The target is a YciI family protein.

Target sequence: MHHVVHCLDHPNVGDRRQASQNDHRAHLQGAPGKLLVAGPLVQGEDQAVIGSFFLYEDATAEQVESFLRNDPLNKAGVWKSVEVRELVKRIDNR

Starting binder sequence: SVQERLKALIEKMAEVFVKEGNMSEDKFVKKFRPDMQKVFPGASEAEIVKEVKRIYHRAQARNNV

In silico complex, binder last:
Amino acid sequence: MHHVVHCLDHPNVGDRRQASQNDHRAHLQGAPGKLLVAGPLVQGEDQAVIGSFFLYEDATAEQVESFLRNDPLNKAGVWKSVEVRELVKRIDNR
Amino acid sequence: SVQERLKALIEKMAEVFVKEGNMSEDKFVKKFRPDMQKVFPGASEAEIVKEVKRIYHRAQARNNV
């Protein structure tokens, strides 16, 4: 069972995101199931951070959603949207 | 050369970003705008600020989750 998490940032939250990074990194150590992939989403020529992406294995949607609600980035108001979608993993070439 | 000085400055900027860990964009621009202006003395202040911000954003993407 896999869940894809797609988060987009509010405008002008880069300093807020930067200030929360250590707490965010520590929070992710307690992820439900297995956090297979995590990283910032970037856009444009300057590679500005515009969001966050996560891929969870062996966690329910409710566990993932609860964990996201308590994420320091979310608590600091960095994310304007958080979407959780179930993925059927067909190919994994990692 | 300009290219060598730019490369050296970018490496220093990346090192400072990592060591400070929580440096704001404004602080980063204030710190490195003068150095970047010296590399490109004919560039406008707006062009220099834009380039320093671009490097800051790339540093965020490379070092943060």

Every structure and binding effect described here is predicted by computation, not measured.

What does Y56V/R58Y/A61E/V65L do in the binder's third helix and tail? Predicted affinity is lower, so the starting design remains the incumbent. Binder Val65 rests against target Leu28 and Ala38 and hydrogen-bonds through its backbone to Gln21, while the other three original residues only graze the target. The mutant cannot be placed reliably, and no single swap can be blamed.

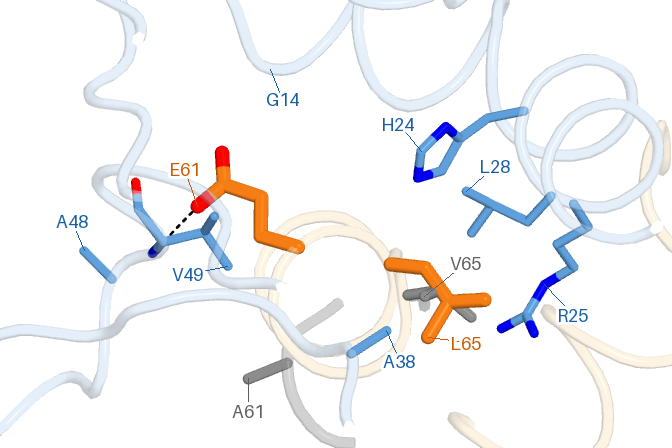
V65L and A61E near target His24, Arg25, Leu28, Ala38 and Val49, with old side chains gray, new ones orange and target residues blue. Here and below, any dashes link polar atoms that lie close in one sampled model; the text follows the consensus of the predictions, so the two can differ.

How does Y56S/H57L/R58L, in the third helix, compare? It comes out behind in the prediction. Binder Tyr56 lightly touches target Asp15 and Gln18, and binder His57 and Arg58 skim the target loop around Asp46. Leucines may suit that acidic loop poorly, though the mutant's own contacts are uncertain.

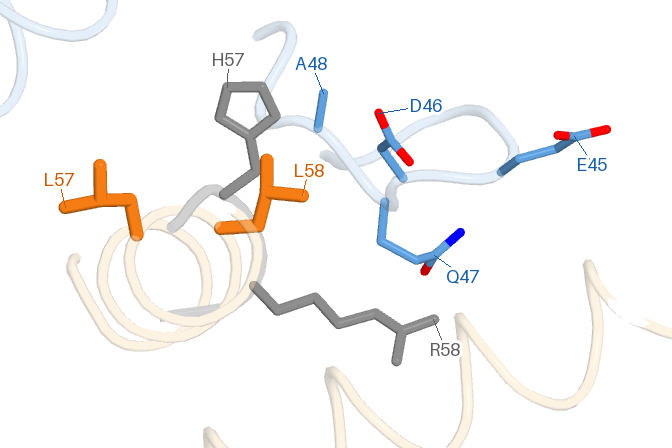
R58L and H57L beside target Glu45, Asp46, Gln47 and Ala48.

What about F17W/Y56K/N63T, spanning the first and third helices? This mutant is predicted to bind more tightly and becomes the incumbent. Binder Thr63 keeps the backbone hydrogen bond to target Arg25, while neither Trp17 nor Lys56 makes a steady contact. Target Gln18 trades binder Phe17 and Gly21 for Val18 and Met23, and binder Glu25 loses its bond to target Asp15. The binder seems to settle differently, but the swaps' contributions cannot be separated.

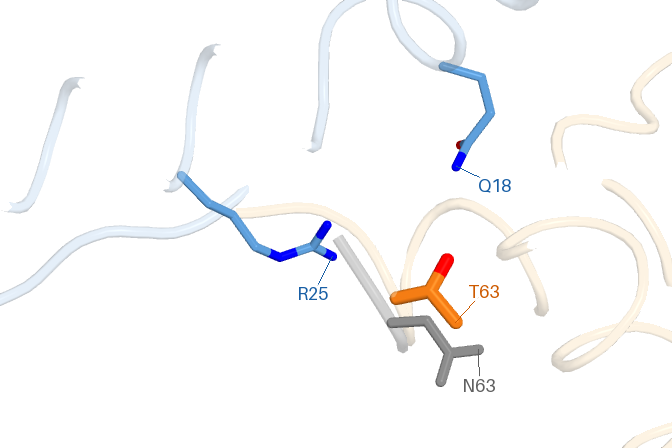
N63T with target Gln18 and Arg25.

Where does Q60L/A61I, late in the third helix, leave the design? Predicted affinity is far lower. Binder Gln60 hydrogen-bonds to target Gln18 and the backbone of Gly14, which a leucine side chain cannot do. Isoleucine may also crowd the spot where binder Ala61 brushes target Pro40 and Val42, although the mutant has no dependable placement.

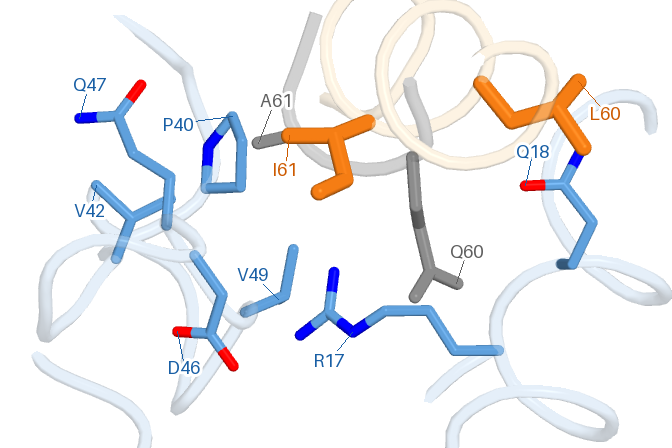
A61I and Q60L among target Gln18, Pro40, Val42 and Val49.

What happens with V65S alone, at the binder's tip? The mutant is predicted to bind far more weakly. In the incumbent, Val65 nestles against target Arg25, Leu28 and Ala38, its backbone bonding to Gln21 and His24. With serine no clear binding arrangement emerges, probably because a small polar side chain cannot cover this largely hydrophobic patch.

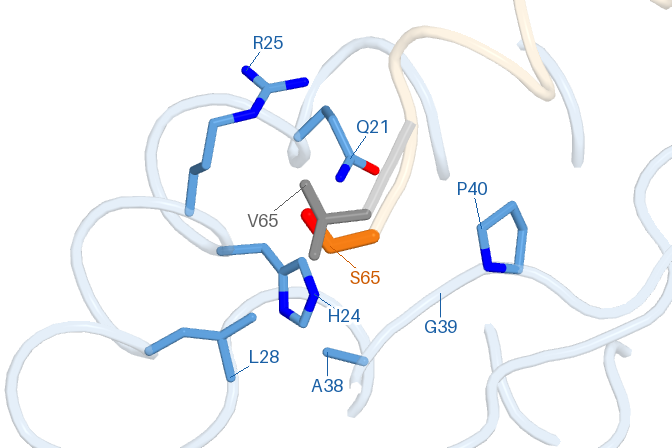
V65S near target Gln21, His24, Arg25, Leu28 and Ala38.

How does the third helix take Q60T/T63S? The pair comes out far behind in the prediction, with its position on the target unresolved. Threonine is polar but probably too short to reach target Gly14 as binder Gln60 does. Binder Thr63 bonds to target Arg25 through its backbone, which serine could in principle also do.

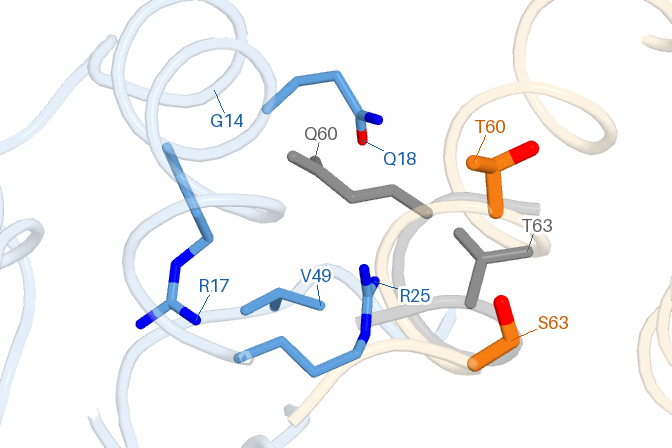
Q60T and T63S with target Gly14, Gln18 and Arg25.

What comes of V39A/H57R/N64L/V65Q, running from the second helix to the tail? Predicted affinity is much lower, and the new contacts cannot be established. Binder Val39 has no steady partner, but His57 lies against target Asp46 and Ala48, and binder Asn64 hydrogen-bonds to target Gln18 and Gln21. Reversing the tail's polar-then-hydrophobic pattern plausibly mismatches both positions.

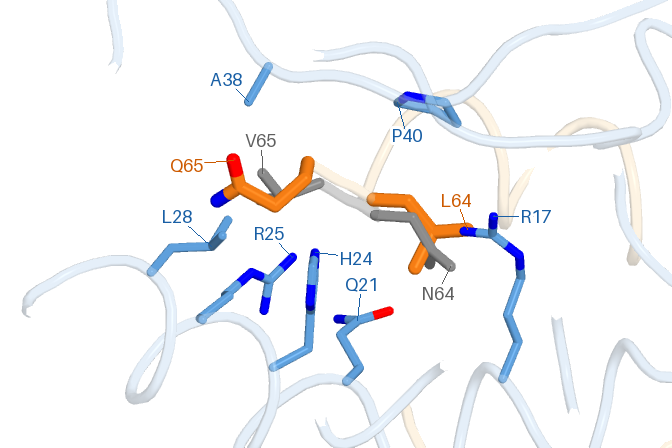
V65Q and N64L near target Gln21, Leu28, Ala38 and Pro40.

And R58K/V65W, in the third helix and tail? This mutant is predicted to bind much more weakly. Lysine preserves the charge of binder Arg58, which only skirts target Asp46 and Gln47. Tryptophan is the likelier cause, since it may overfill the patch that valine occupies, but there is no trustworthy structure to confirm this.

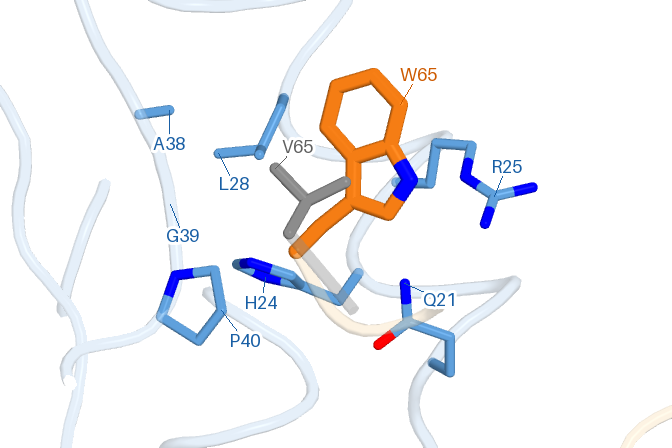
V65W beside target Arg25, Leu28 and Ala38.

Does R54K, in the third helix, make a difference? Predicted affinity is higher, and the swap is carried forward. Binder Arg54 forms salt bridges with target Glu45 and Asp46, whereas Lys54 bridges to Glu45 and leans on Asp46. Elsewhere, binder Trp17 and Gly21 replace Val18 and Met23 at target Gln18, and binder Glu25 regains target Asp15. The gain may reflect this overall seating.

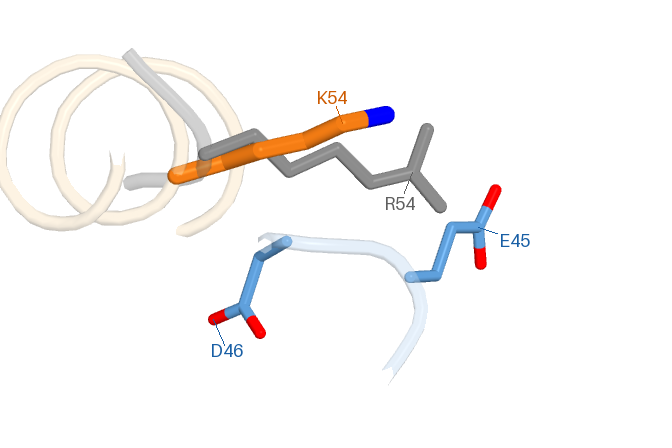
R54K with target Glu45 and Asp46.

What does S24T do in the loop after the first helix? It comes out behind in the prediction. Serine and threonine alike just brush target Asp15. Target Gln18 loses binder Trp17 and Gly21 while gaining Val18, and binder Arg58 settles against target Asp46, so the cost may lie in wider shifts.

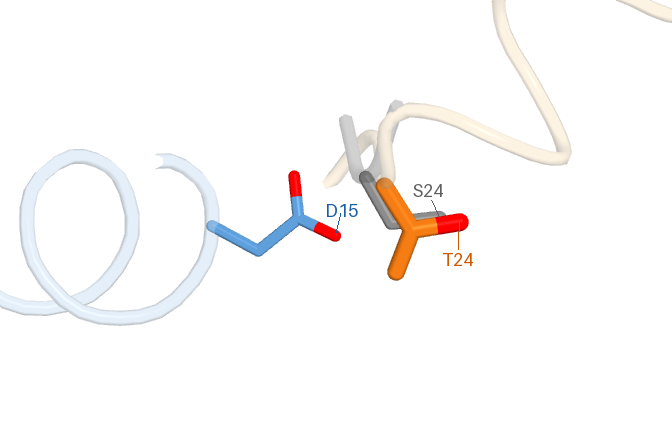
S24T beside target Asp15.

How does N22A/E25Y/K56P/N64Q fare? Its predicted affinity is far lower, and where it would sit is unclear. In the incumbent, Asn22 touches target Ala19, Glu25 bonds to target Asp15, Lys56 now forms a salt bridge with that same aspartate, and Asn64 bonds to target Gln18. Proline removes the positive charge and may distort the third helix, though any of the swaps could contribute.

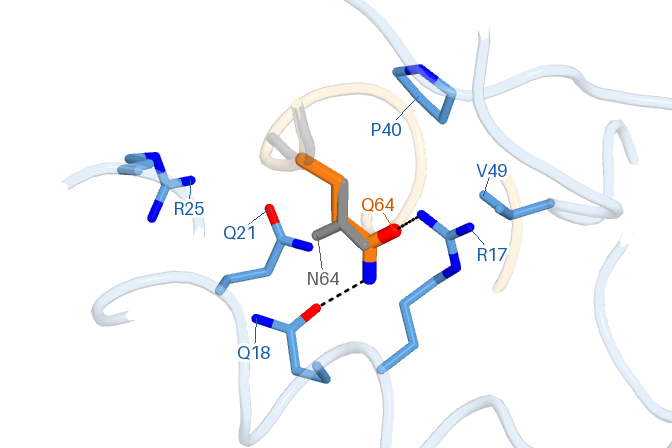
N64Q near target Gln18, Gln21 and Pro40.

What is the effect of I10S, in the first helix? The mutant is predicted to bind far more weakly. Neither residue holds a target contact, yet binder Gly21 loses its bond to target Gln18, and binder Lys54 its salt bridge to target Glu45. Isoleucine probably supports the fold that positions them.

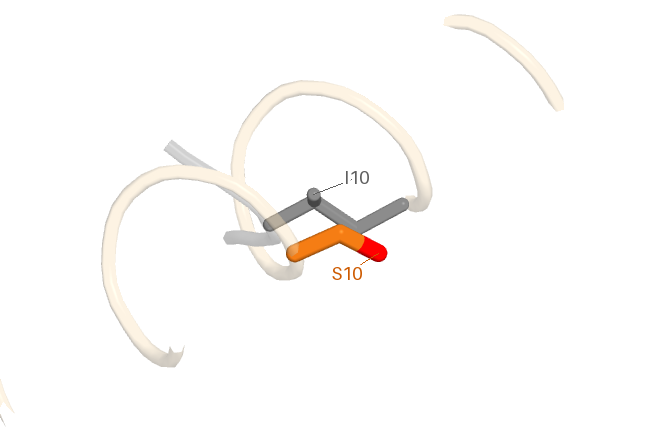
I10S, with no target residue close enough to draw.

Where does S24T/K56P/R58W/A61S land? Far behind in the prediction, with no convincing fit to the target. Binder Ser24 and Ala61 make only glancing contacts, but Lys56 pairs with target Asp15, and binder Arg58 hydrogen-bonds to the backbone of target Glu45. Removing both positive charges while putting proline in a helix could explain the drop.

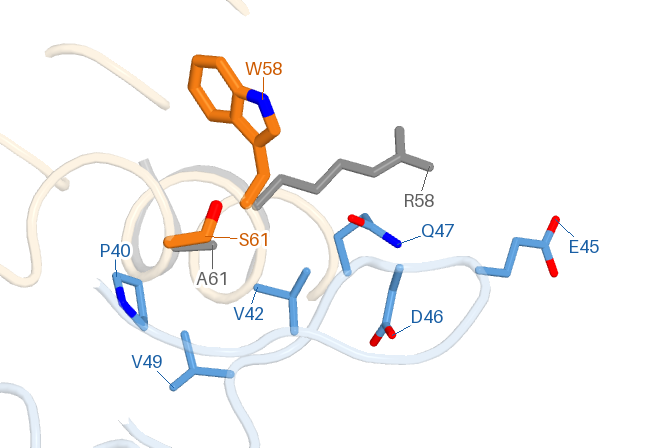
A61S and R58W laid onto the earlier design's pose, near target Pro40, Val42, Glu45 and Asp46.

What follows from E11A/K50W, in the first and third helices? The mutant is predicted to bind more tightly and takes over as incumbent. Binder Lys50 has no lasting contact, whereas Trp50 lies against target Asp46, as binder Arg58 now does too. The broad ring may add useful packing, but E11A, which has no steady contact before or after, could also help by favoring a helix.

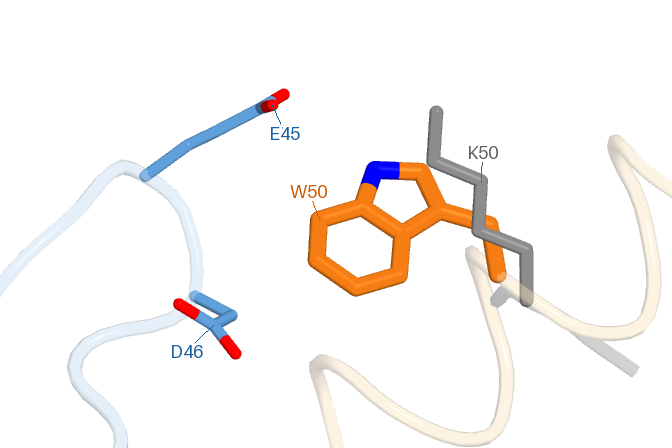
K50W beside target Glu45 and Asp46.

What about S24D/E25K, where the second helix begins? Predicted affinity is much lower. Binder Ser24's light touch and Glu25's backbone bond to target Asp15 both disappear, along with binder Arg58's packing against target Asp46. The new aspartate may repel Asp15, or the pair may reshape the turn.

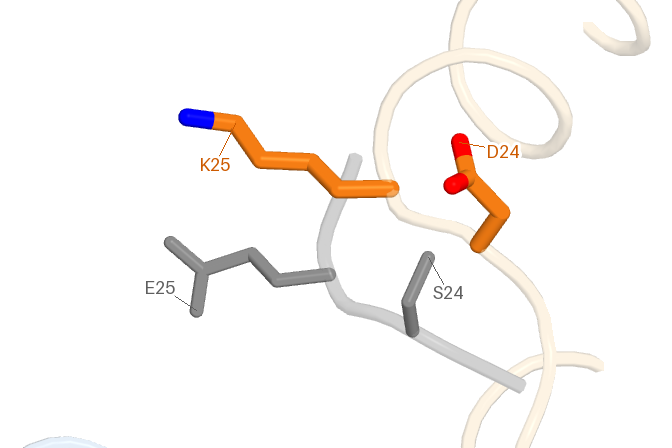
E25K and S24D, with the old binder laid onto the new pose and no target residue close enough to draw.

How does Q60F, in the third helix, turn out? It comes out far behind in the prediction and cannot be positioned with confidence. Phenylalanine's ring cannot replace binder Gln60's hydrogen bond to the backbone of target Gly14. Together with the leucine and threonine mutants, this suggests a need for both reach and polarity.

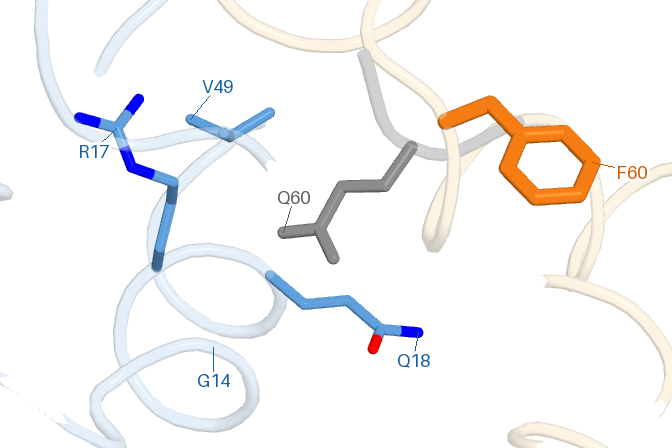
Q60F near target Gly14, Arg17, Gln18 and Val49.

What does E25L do on its own? The mutant is predicted to bind more weakly. Binder Leu25 lacks the backbone bond to target Asp15, and packing shifts along the target's Glu45 to Gln47 loop. Since the lost bond belongs to the backbone, glutamate may act indirectly, steadying the start of the second helix.

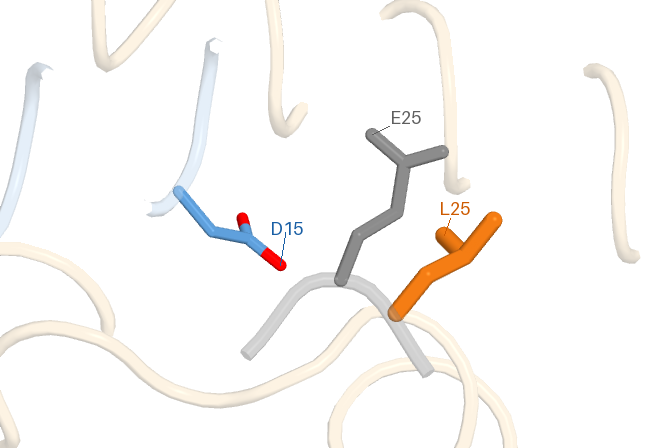
E25L with target Asp15.

What results from Q3E/S24T/P34G/I48V, spread over all three helices and a loop? Predicted affinity is higher, and all four swaps are kept. Binder Thr24 now sits against target Asp15, which serine only grazes, and the other positions have no steady contacts before or after. Because S24T alone lowers predicted affinity in an earlier incumbent, the contacts do not fully explain this gain.

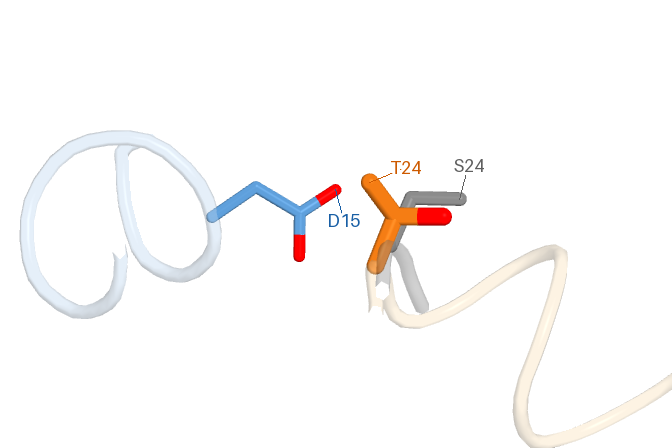
S24T next to target Asp15.

That mutant is the best design overall. It carries Q3E/E11A/F17W/S24T/P34G/I48V/K50W/R54K/Y56K/N63T, has a confidently modelled interface, and is predicted to bind far more tightly than the start.

Final binder sequence: SVEERLKALIAKMAEVWVKEGNMTEDKFVKKFRGDMQKVFPGASEAEVVWEVKKIKHRAQARTNV

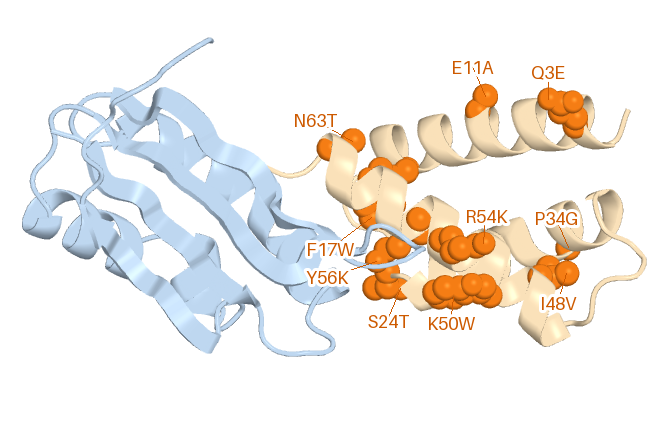
The final complex, with the target pale blue, the binder pale orange and side chains that differ from the start as orange spheres.

So what does this target want from a binder? The predictions favor a compact hydrophobic Val65 against target Leu28 and Ala38, and amide side chains nearby: Gln60 for the backbone of target Gly14, and Asn64 for target Gln18. They favor Trp50, Lys54, His57 and Arg58 as aromatic and basic partners for target Glu45 and Asp46, with Lys56 and Thr24 at target Asp15 and Trp17 against target Gln18. Backbone hydrogen bonds from binder Gly21, Glu25, Thr63 and Val65 complete the interface. The predictions argue against a polar or bulky residue at binder position 65, replacing Gln60 or Glu25, and a small polar residue in place of Ile10. Proline at binder position 56 also looks unfavorable, though it appears only alongside other swaps.